# Changing a minibinder against a bacterial polyketide cyclase/dehydrase

Our target is a bacterial polyketide cyclase/dehydrase.

Target sequence: MASIRKDIEIDAPAAAVWDAVRDVGQIHTRFVPGFVTDTKLEEGARIVTFANGLVVRELILDLDEDRRRLAYAVSGSEMMSHHSASFEVVPEGEGRCRLVWIADFLPHEAAEPVGGMMTEGAAIMQAALGRKGGG

Starting binder sequence: NRRKVQLIIFKIIYLFSQLKNREKMLSLIKELKKLGTKKDIEKAVSLAKNQYEYSKKNMSDEQKEQAEEYIKVLEEMAKEK

Predicted structure:
């Protein structure tokens, strides 16, 4: 079973990062700008369009405000038979946090390309959510 | 089967973002030619072109040339199906 974990150090308070993560319909503007180009909300799901044209439907499984944890799953994928994932925001003192991203999926052969996308997504999340330099 | 073809397409698109393994890319393209329909190959062309446009500002001239070569191969495959 393929399982990938990314620990993303973010130079921003946990509350601010969680505010972006929980805004599930705005990931193309707040969370992974450029990597995702559009997000449309449906009842219980979001339709995510990537810059390369891939379209993914993600069921929102749980949004836990106390844990700062979002659980979601890709559904209707022609290539993945199973997928479950989560984001959890863990404070690391004032002004910093760690965003924990876990994805579990099948088939095992998707691990390399899914992992590559998650590596790219993680870098974009870190840059988008962290402290931005002034000019 | 259909799932296998979609996984091949996904792997091809991932390799477009990396451009580090020509042998694996050509092997996957060959598999797509064997197993995919015209529609599958056209999907791969569309996604590859979009991935190229997204990634090319970070590519060397050599990487751009490789990406354009692969896109041409995929386009010719789609025409032949």
């Amino acid at each position: 079973m393929a399982s990938i974990r990314k620990d993303i150090e973010i130079d921003a308070p946990a509350a601010a990062v969680w505010d972006a993560v929980r805004d599930v319909g705005q990931i193309h503007t707040r969370f992974v700008p450029g990597f995702v180009t559009d997000t449309k909300l449906e009842e219980g799901a979001r339709i995510v369009t990537f810059a390369n044209g891939l379209v993914v439907r993600e069921l929102i499984l749980d949004l836990d405000e106390d844990r700062r944890r979002l659980a979601y799953a890709v559904s209707g994928s022609e290539m993945m038979s199973h997928h479950s994932a989560s984001f959890e925001v863990v404070p690391e003192g004032e002004g910093r946090c760690r965003l924990v991203w876990i994805a579990d999926f099948l088939p095992h052969e998707a691990a390399e390309p899914v992992g590559g996308m998650m590596t790219e997504g993680a870098a974009i999340m870190q840059a988008a959510l962290g402290r931005k330099g002034g000019g | 089967n259909r799932r296998k073809v979609q996984l091949i397409i996904f792997k091809i698109i991932y390799l477009f973002s990396q451009l580090k393994n020509r042998e694996k890319m050509l092997s996957l393209i060959k598999e797509l030619k064997k197993l995919g329909t015209k529609k599958d190959i056209e999907k791969a062309v569309s996604l590859a072109k979009n991935q190229y446009e997204y990634s090319k500002k970070n590519m060397s001239d050599e990487q751009k040339e490789q990406a354009e070569e692969y896109i041409k191969v995929l386009e010719e495959m789609a025409k032949e199906k």

Every structure here is predicted, and every binding outcome is inferred from those structures, with nothing measured.

## Y14H/N58R

We begin with Y14H/N58R, which is favored by the calculation. On the binder's first helix, histidine keeps the tyrosine's contacts with target E112 and P113 but gives up G116. In a binder loop, N58 has no steady partner, whereas arginine forms a salt bridge with target E120. That charge pair may explain the gain, though we cannot separate the changes. Both enter the reference, our best design so far, from which each mutant is made and against which it is judged.

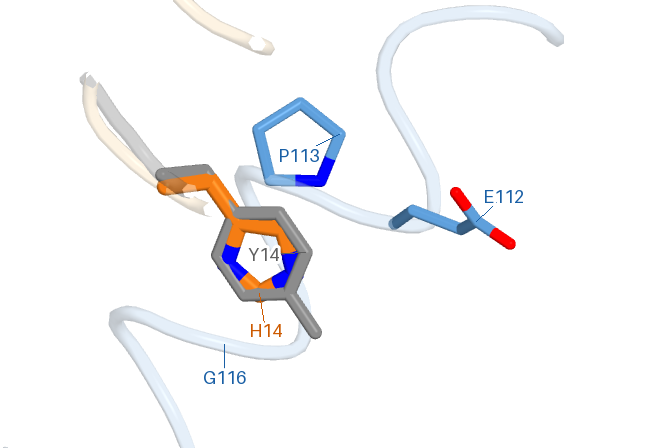
Y14H beside target E112, P113 and G116, with the old side chain gray, the new one orange and target residues blue. These views use one predicted model apiece and draw its polar contacts as dashes; the description keeps to bonds found in a majority of the models.

## L7G/R58Y

L7G/R58Y brings a large predicted loss. In the reference, L7 rests against target P107 and A110, and R58 pairs with target E120. The mutant cannot be placed reliably, so we reason from chemistry: glycine removes a nonpolar side chain and may loosen the first helix, while tyrosine lacks the positive charge.

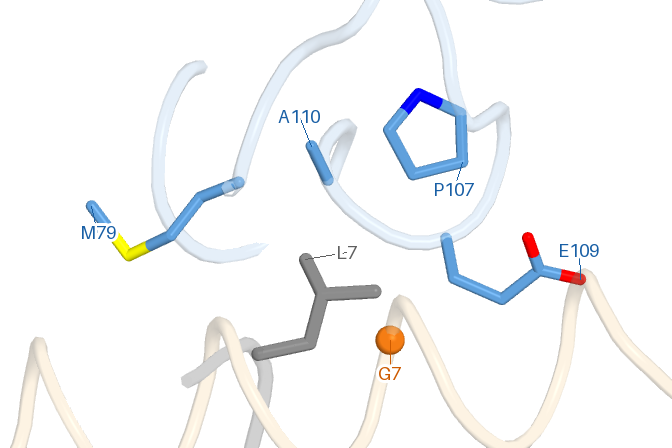
L7G with target M79, P107, E109 and A110.

## K43Y/N50T

Moving to the third helix, we find K43Y/N50T strongly disfavored by the calculation. K43 normally forms a salt bridge with target E78, and N50 hydrogen-bonds to the backbone of target N52. Both polar links may suffer, but the mutant's position is too uncertain to tell.

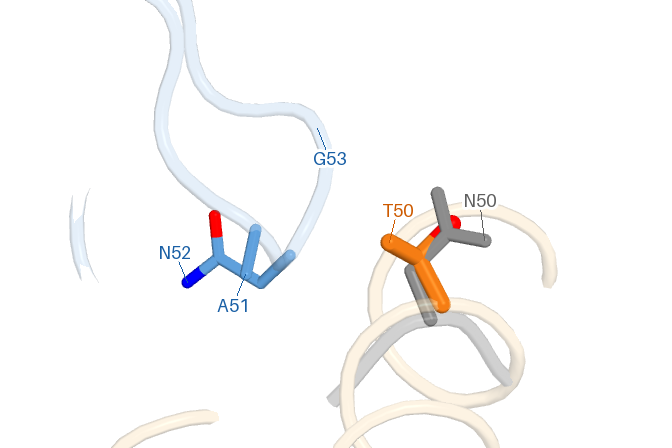
N50T laid onto the reference's pose, near target A51, N52 and G53.

## N50H/Y54R

With N50H/Y54R, the predicted loss is large. H50 still touches target N52, without the backbone hydrogen bond. Y54, also on the third helix, lies against target F35, A51 and E120 and hydrogen-bonds to that glutamate. Arginine keeps A51 and forms a salt bridge with E120, but leaves F35. Meanwhile, binder Q51 loses target N52, and R58 loses its own bridge, so perhaps the two arginines compete for one carboxylate.

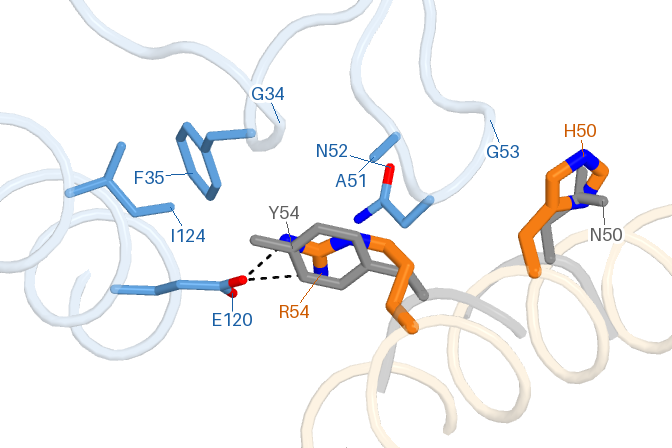
N50H/Y54R among target F35, A51, N52 and E120.

## L7S/H14V

The calculation strongly disfavors L7S/H14V, and it yields no dependable arrangement of the complex. Small, polar serine probably replaces leucine poorly beside target P107 and A110. Valine removes the ring that meets target E112 and P113, and its branched shape generally suits helices poorly.

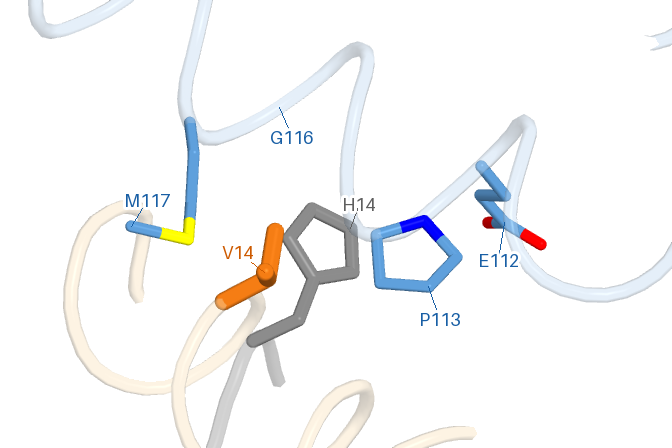
H14V near target E112, P113, G116 and M117.

## H14L/Y54F

Next comes H14L/Y54F, a large predicted loss. Leucine keeps target E112 but trades P113 for G116. Phenylalanine stays against target F35 and A51 and adds G34, yet without a hydroxyl it loses the hydrogen bond and its contact with E120. That hydroxyl may matter greatly, although H14L could also be responsible.

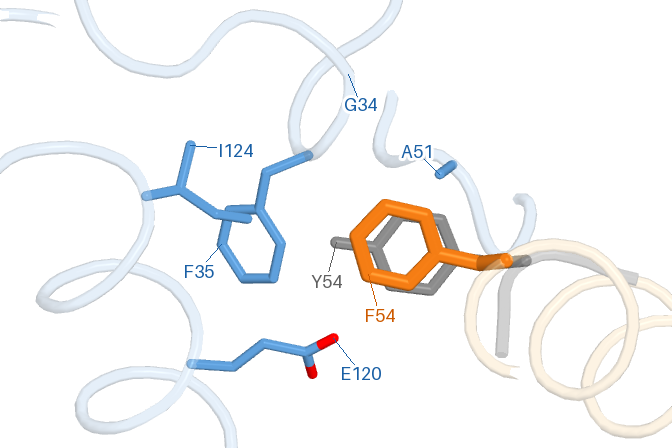
Y54F with target G34, F35, A51 and E120.

## L7A/F10Y

L7A/F10Y is heavily disfavored by the calculation. F10, on the first helix, sits in a nonpolar patch formed by target L54, M79, P113, V114 and M117. Tyrosine loses V114 and M117, while A7 meets target M79 and E109 in place of P107 and A110. Other contacts slip too, including binder H14 with target P113. A hydroxyl in oily surroundings, a smaller neighbor, or both may unsettle the helix.

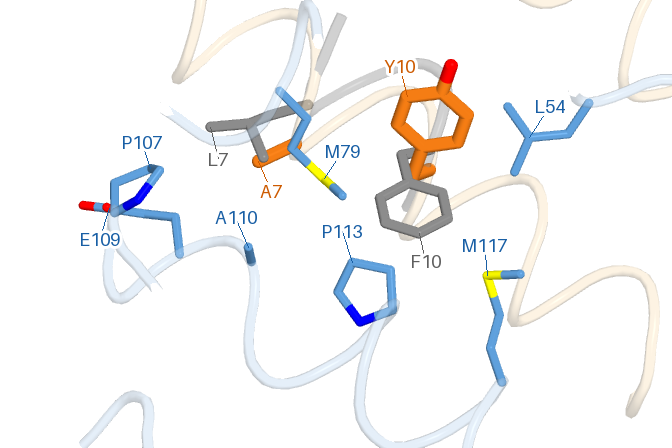
L7A/F10Y facing target L54, M79, A110, P113 and M117.

## K11F/S27K

For K11F/S27K we get a predicted gain. On the first helix, K11 touches target E109 and P113, whereas phenylalanine lies against E112 and P113. Aromatic rings often sit well on proline, which could be the reason. Position 27, on the second helix, has no steady target contact either way.

Elsewhere, H14 gains a hydrogen bond to target E112 and R3 gains one to the backbone of target M79, while K43 loses its salt bridge. Both changes join the reference.

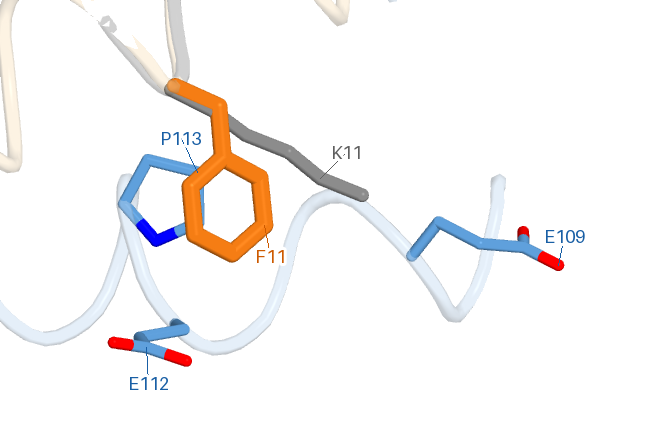
K11F beside target E109, E112 and P113.

## F16L/K57G

Now take F16L/K57G, which the calculation favors. Neither position 16, on the first helix, nor position 57, in the loop beside R58, steadily touches the target before or after. The contacts therefore do not explain this result. We carry both changes forward.

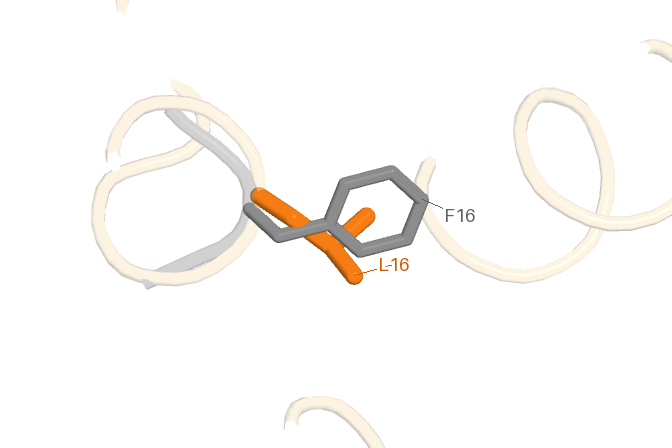
F16L, with no target residue close enough to draw.

## H14W/S46R

H14W/S46R gives a predicted loss. Tryptophan covers target E112 and P113 and reaches G116, but lacks the histidine's hydrogen bond to E112. Position 46, on the third helix, finds no steady partner as serine or arginine. Broader contact may not repay the missing bond.

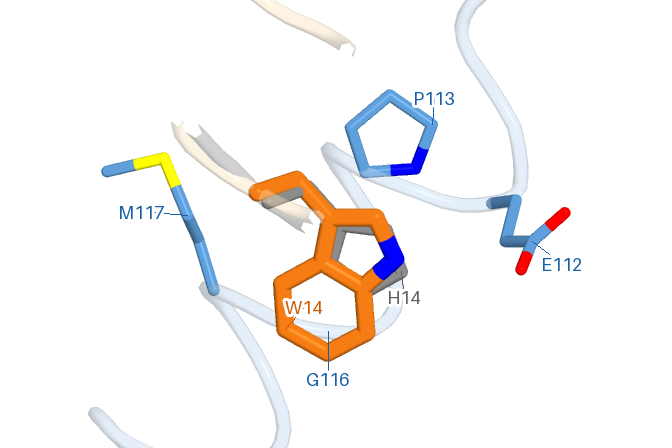
H14W with target E112, P113, G116 and M117.

## H14N/Q51G

A large predicted loss follows H14N/Q51G. Asparagine leaves target E112 and hydrogen-bonds to the backbone of P113 instead. On the third helix, Q51 hydrogen-bonds to target N52, which glycine only grazes. F10 also loses target L54. The missing bonds and a more flexible helix could each contribute.

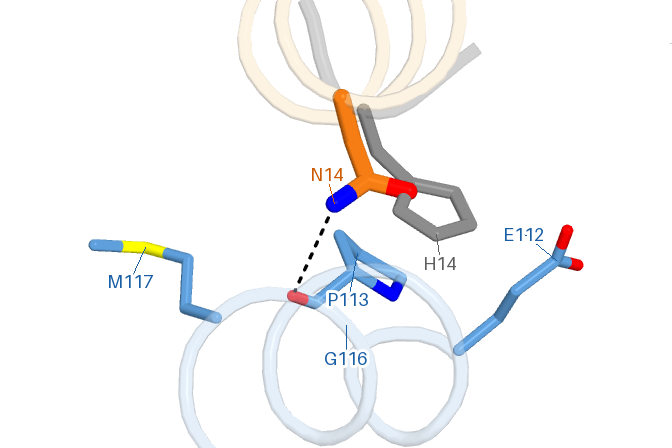
H14N near target E112, P113, G116 and M117.

## L47E/R58E

L47E/R58E is disfavored by the calculation. L47, on the third helix, lies against target G53 and L54, while glutamate hardly engages them, and F10 loses target L54 too. E58 gives up the salt bridge with target E120. Plausibly, one new carboxylate is a poor match for a nonpolar surface and the other is repelled by a like charge.

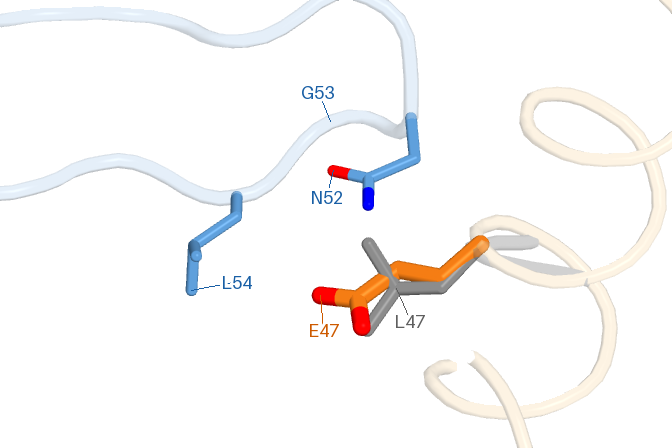
L47E beside target N52, G53 and L54.

## F10L/R58K

F10L/R58K comes out about level in the calculation, so the reference stays. Leucine retains target M79 and P113 but loses L54, V114 and M117, and lysine only brushes target E120. These thinner contacts do not explain the tie, which cautions us against calling either F10's ring or R58's salt bridge essential.

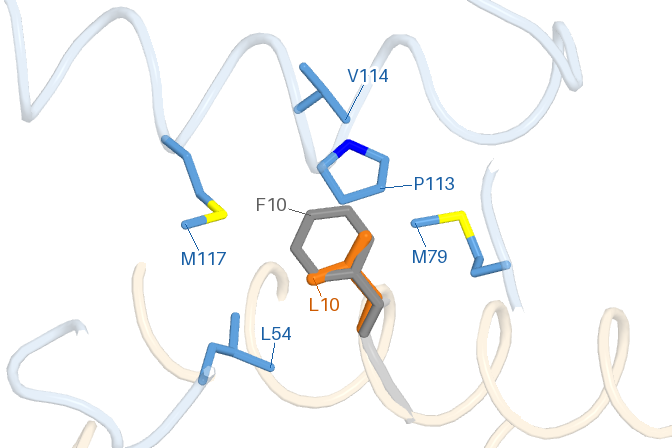
F10L among target L54, M79, P113, V114 and M117.

## R2M/Y54A

With R2M/Y54A we see a large predicted loss. At the start of the first helix, R2 forms a salt bridge with target E78, whereas methionine makes no lasting contact. Alanine scarcely reaches target A51 and abandons F35 and E120. Removing both ring and hydroxyl probably hurts, but the lost charge pair may too.

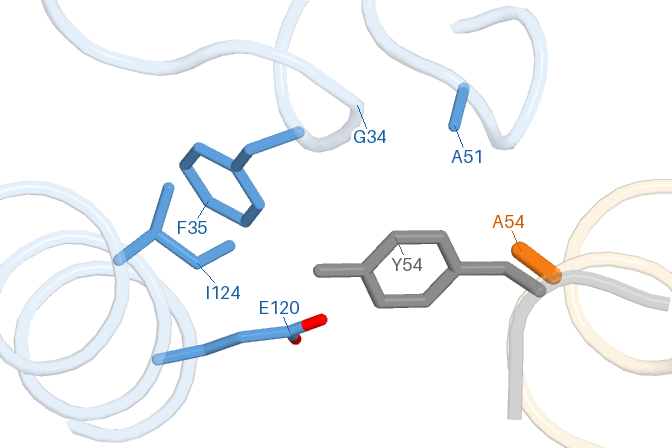
Y54A with target F35, A51, E120 and I124.

## R3E/L47K

The calculation disfavors R3E/L47K. R3, on the first helix, leans on target M79, while glutamate makes only glancing contact there and with E78, which may repel it. K47 exchanges the leucine's packing for a hydrogen bond to the backbone of target G53. That seems too little compensation, since N50 loses its backbone bond, L7 loses target M79 and F10 loses target L54.

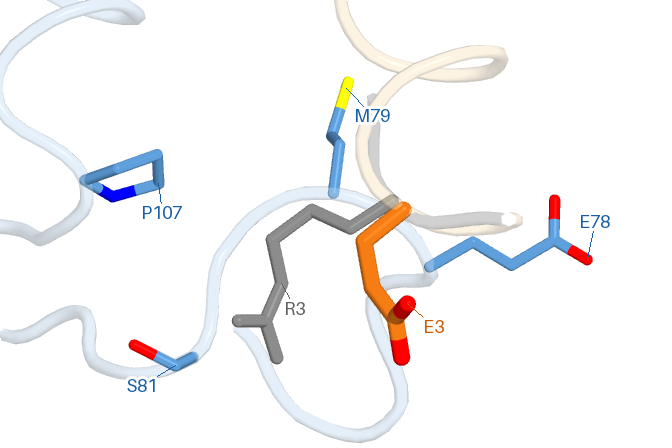
R3E near target E78, M79, S81 and P107.

## N50T/Y54H

N50T/Y54H is a predicted loss. Threonine touches target N52 and G53 but misses the asparagine's backbone hydrogen bond. Histidine keeps target A51 and the bond to E120, yet loses F35. The loss is milder than with the other mutants at position 54, perhaps because histidine offers both an aromatic ring and a hydrogen bond, though the accompanying changes differ.

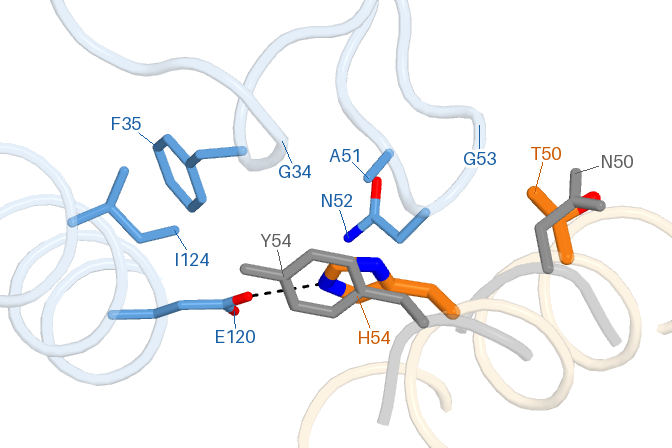
N50T/Y54H beside target F35, A51, N52, G53 and E120.

## Y14H/N58R/K11F/S27K/F16L/K57G

Our best design carries these six changes and is strongly favored by the calculation over the start.

Final binder sequence: NRRKVQLIIFFIIHLLSQLKNREKMLKLIKELKKLGTKKDIEKAVSLAKNQYEYSKGRMSDEQKEQAEEYIKVLEEMAKEK

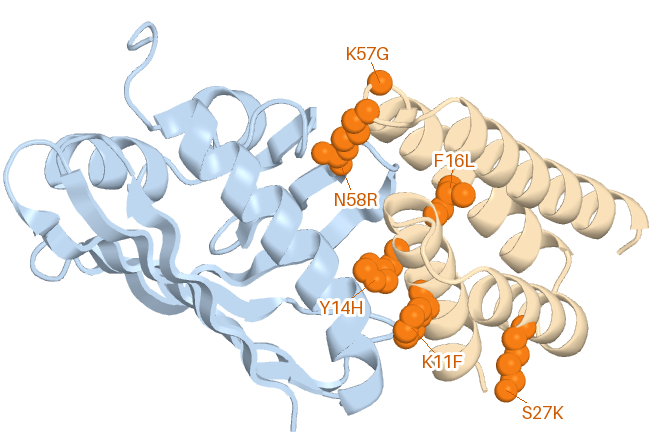
The whole final complex, with the target pale blue, the binder pale orange and side chains that differ from the start as orange spheres.

So what does this target want? Because the changes come in pairs, our reading of any single position is an inference. On the binder's first helix, the predictions favor nonpolar side chains: L7 against target M79 and A110, F10 in the patch around M79 and P113, and F11 against E112 and P113. Leucine appears tolerated at position 10. Polar groups flank this stretch, with R2 pairing with target E78, R3 lying along M79, and H14 hydrogen-bonding to E112.

On the third helix, the predictions favor leucine at 47 against target G53 and L54, and the amides N50 and Q51 bonded to target N52. At 54 they favor tyrosine, which reaches target F35 and A51 while bonding to E120. The following loop does well with arginine or lysine at 58, near that same glutamate.

The calculation disfavors mutants that shrink L7, put a charge at 47, place glutamate at 3 or 58 near the target's acidic residues, or replace the hydrogen-bonding side chains at binder positions 14, 50, 51 and 54.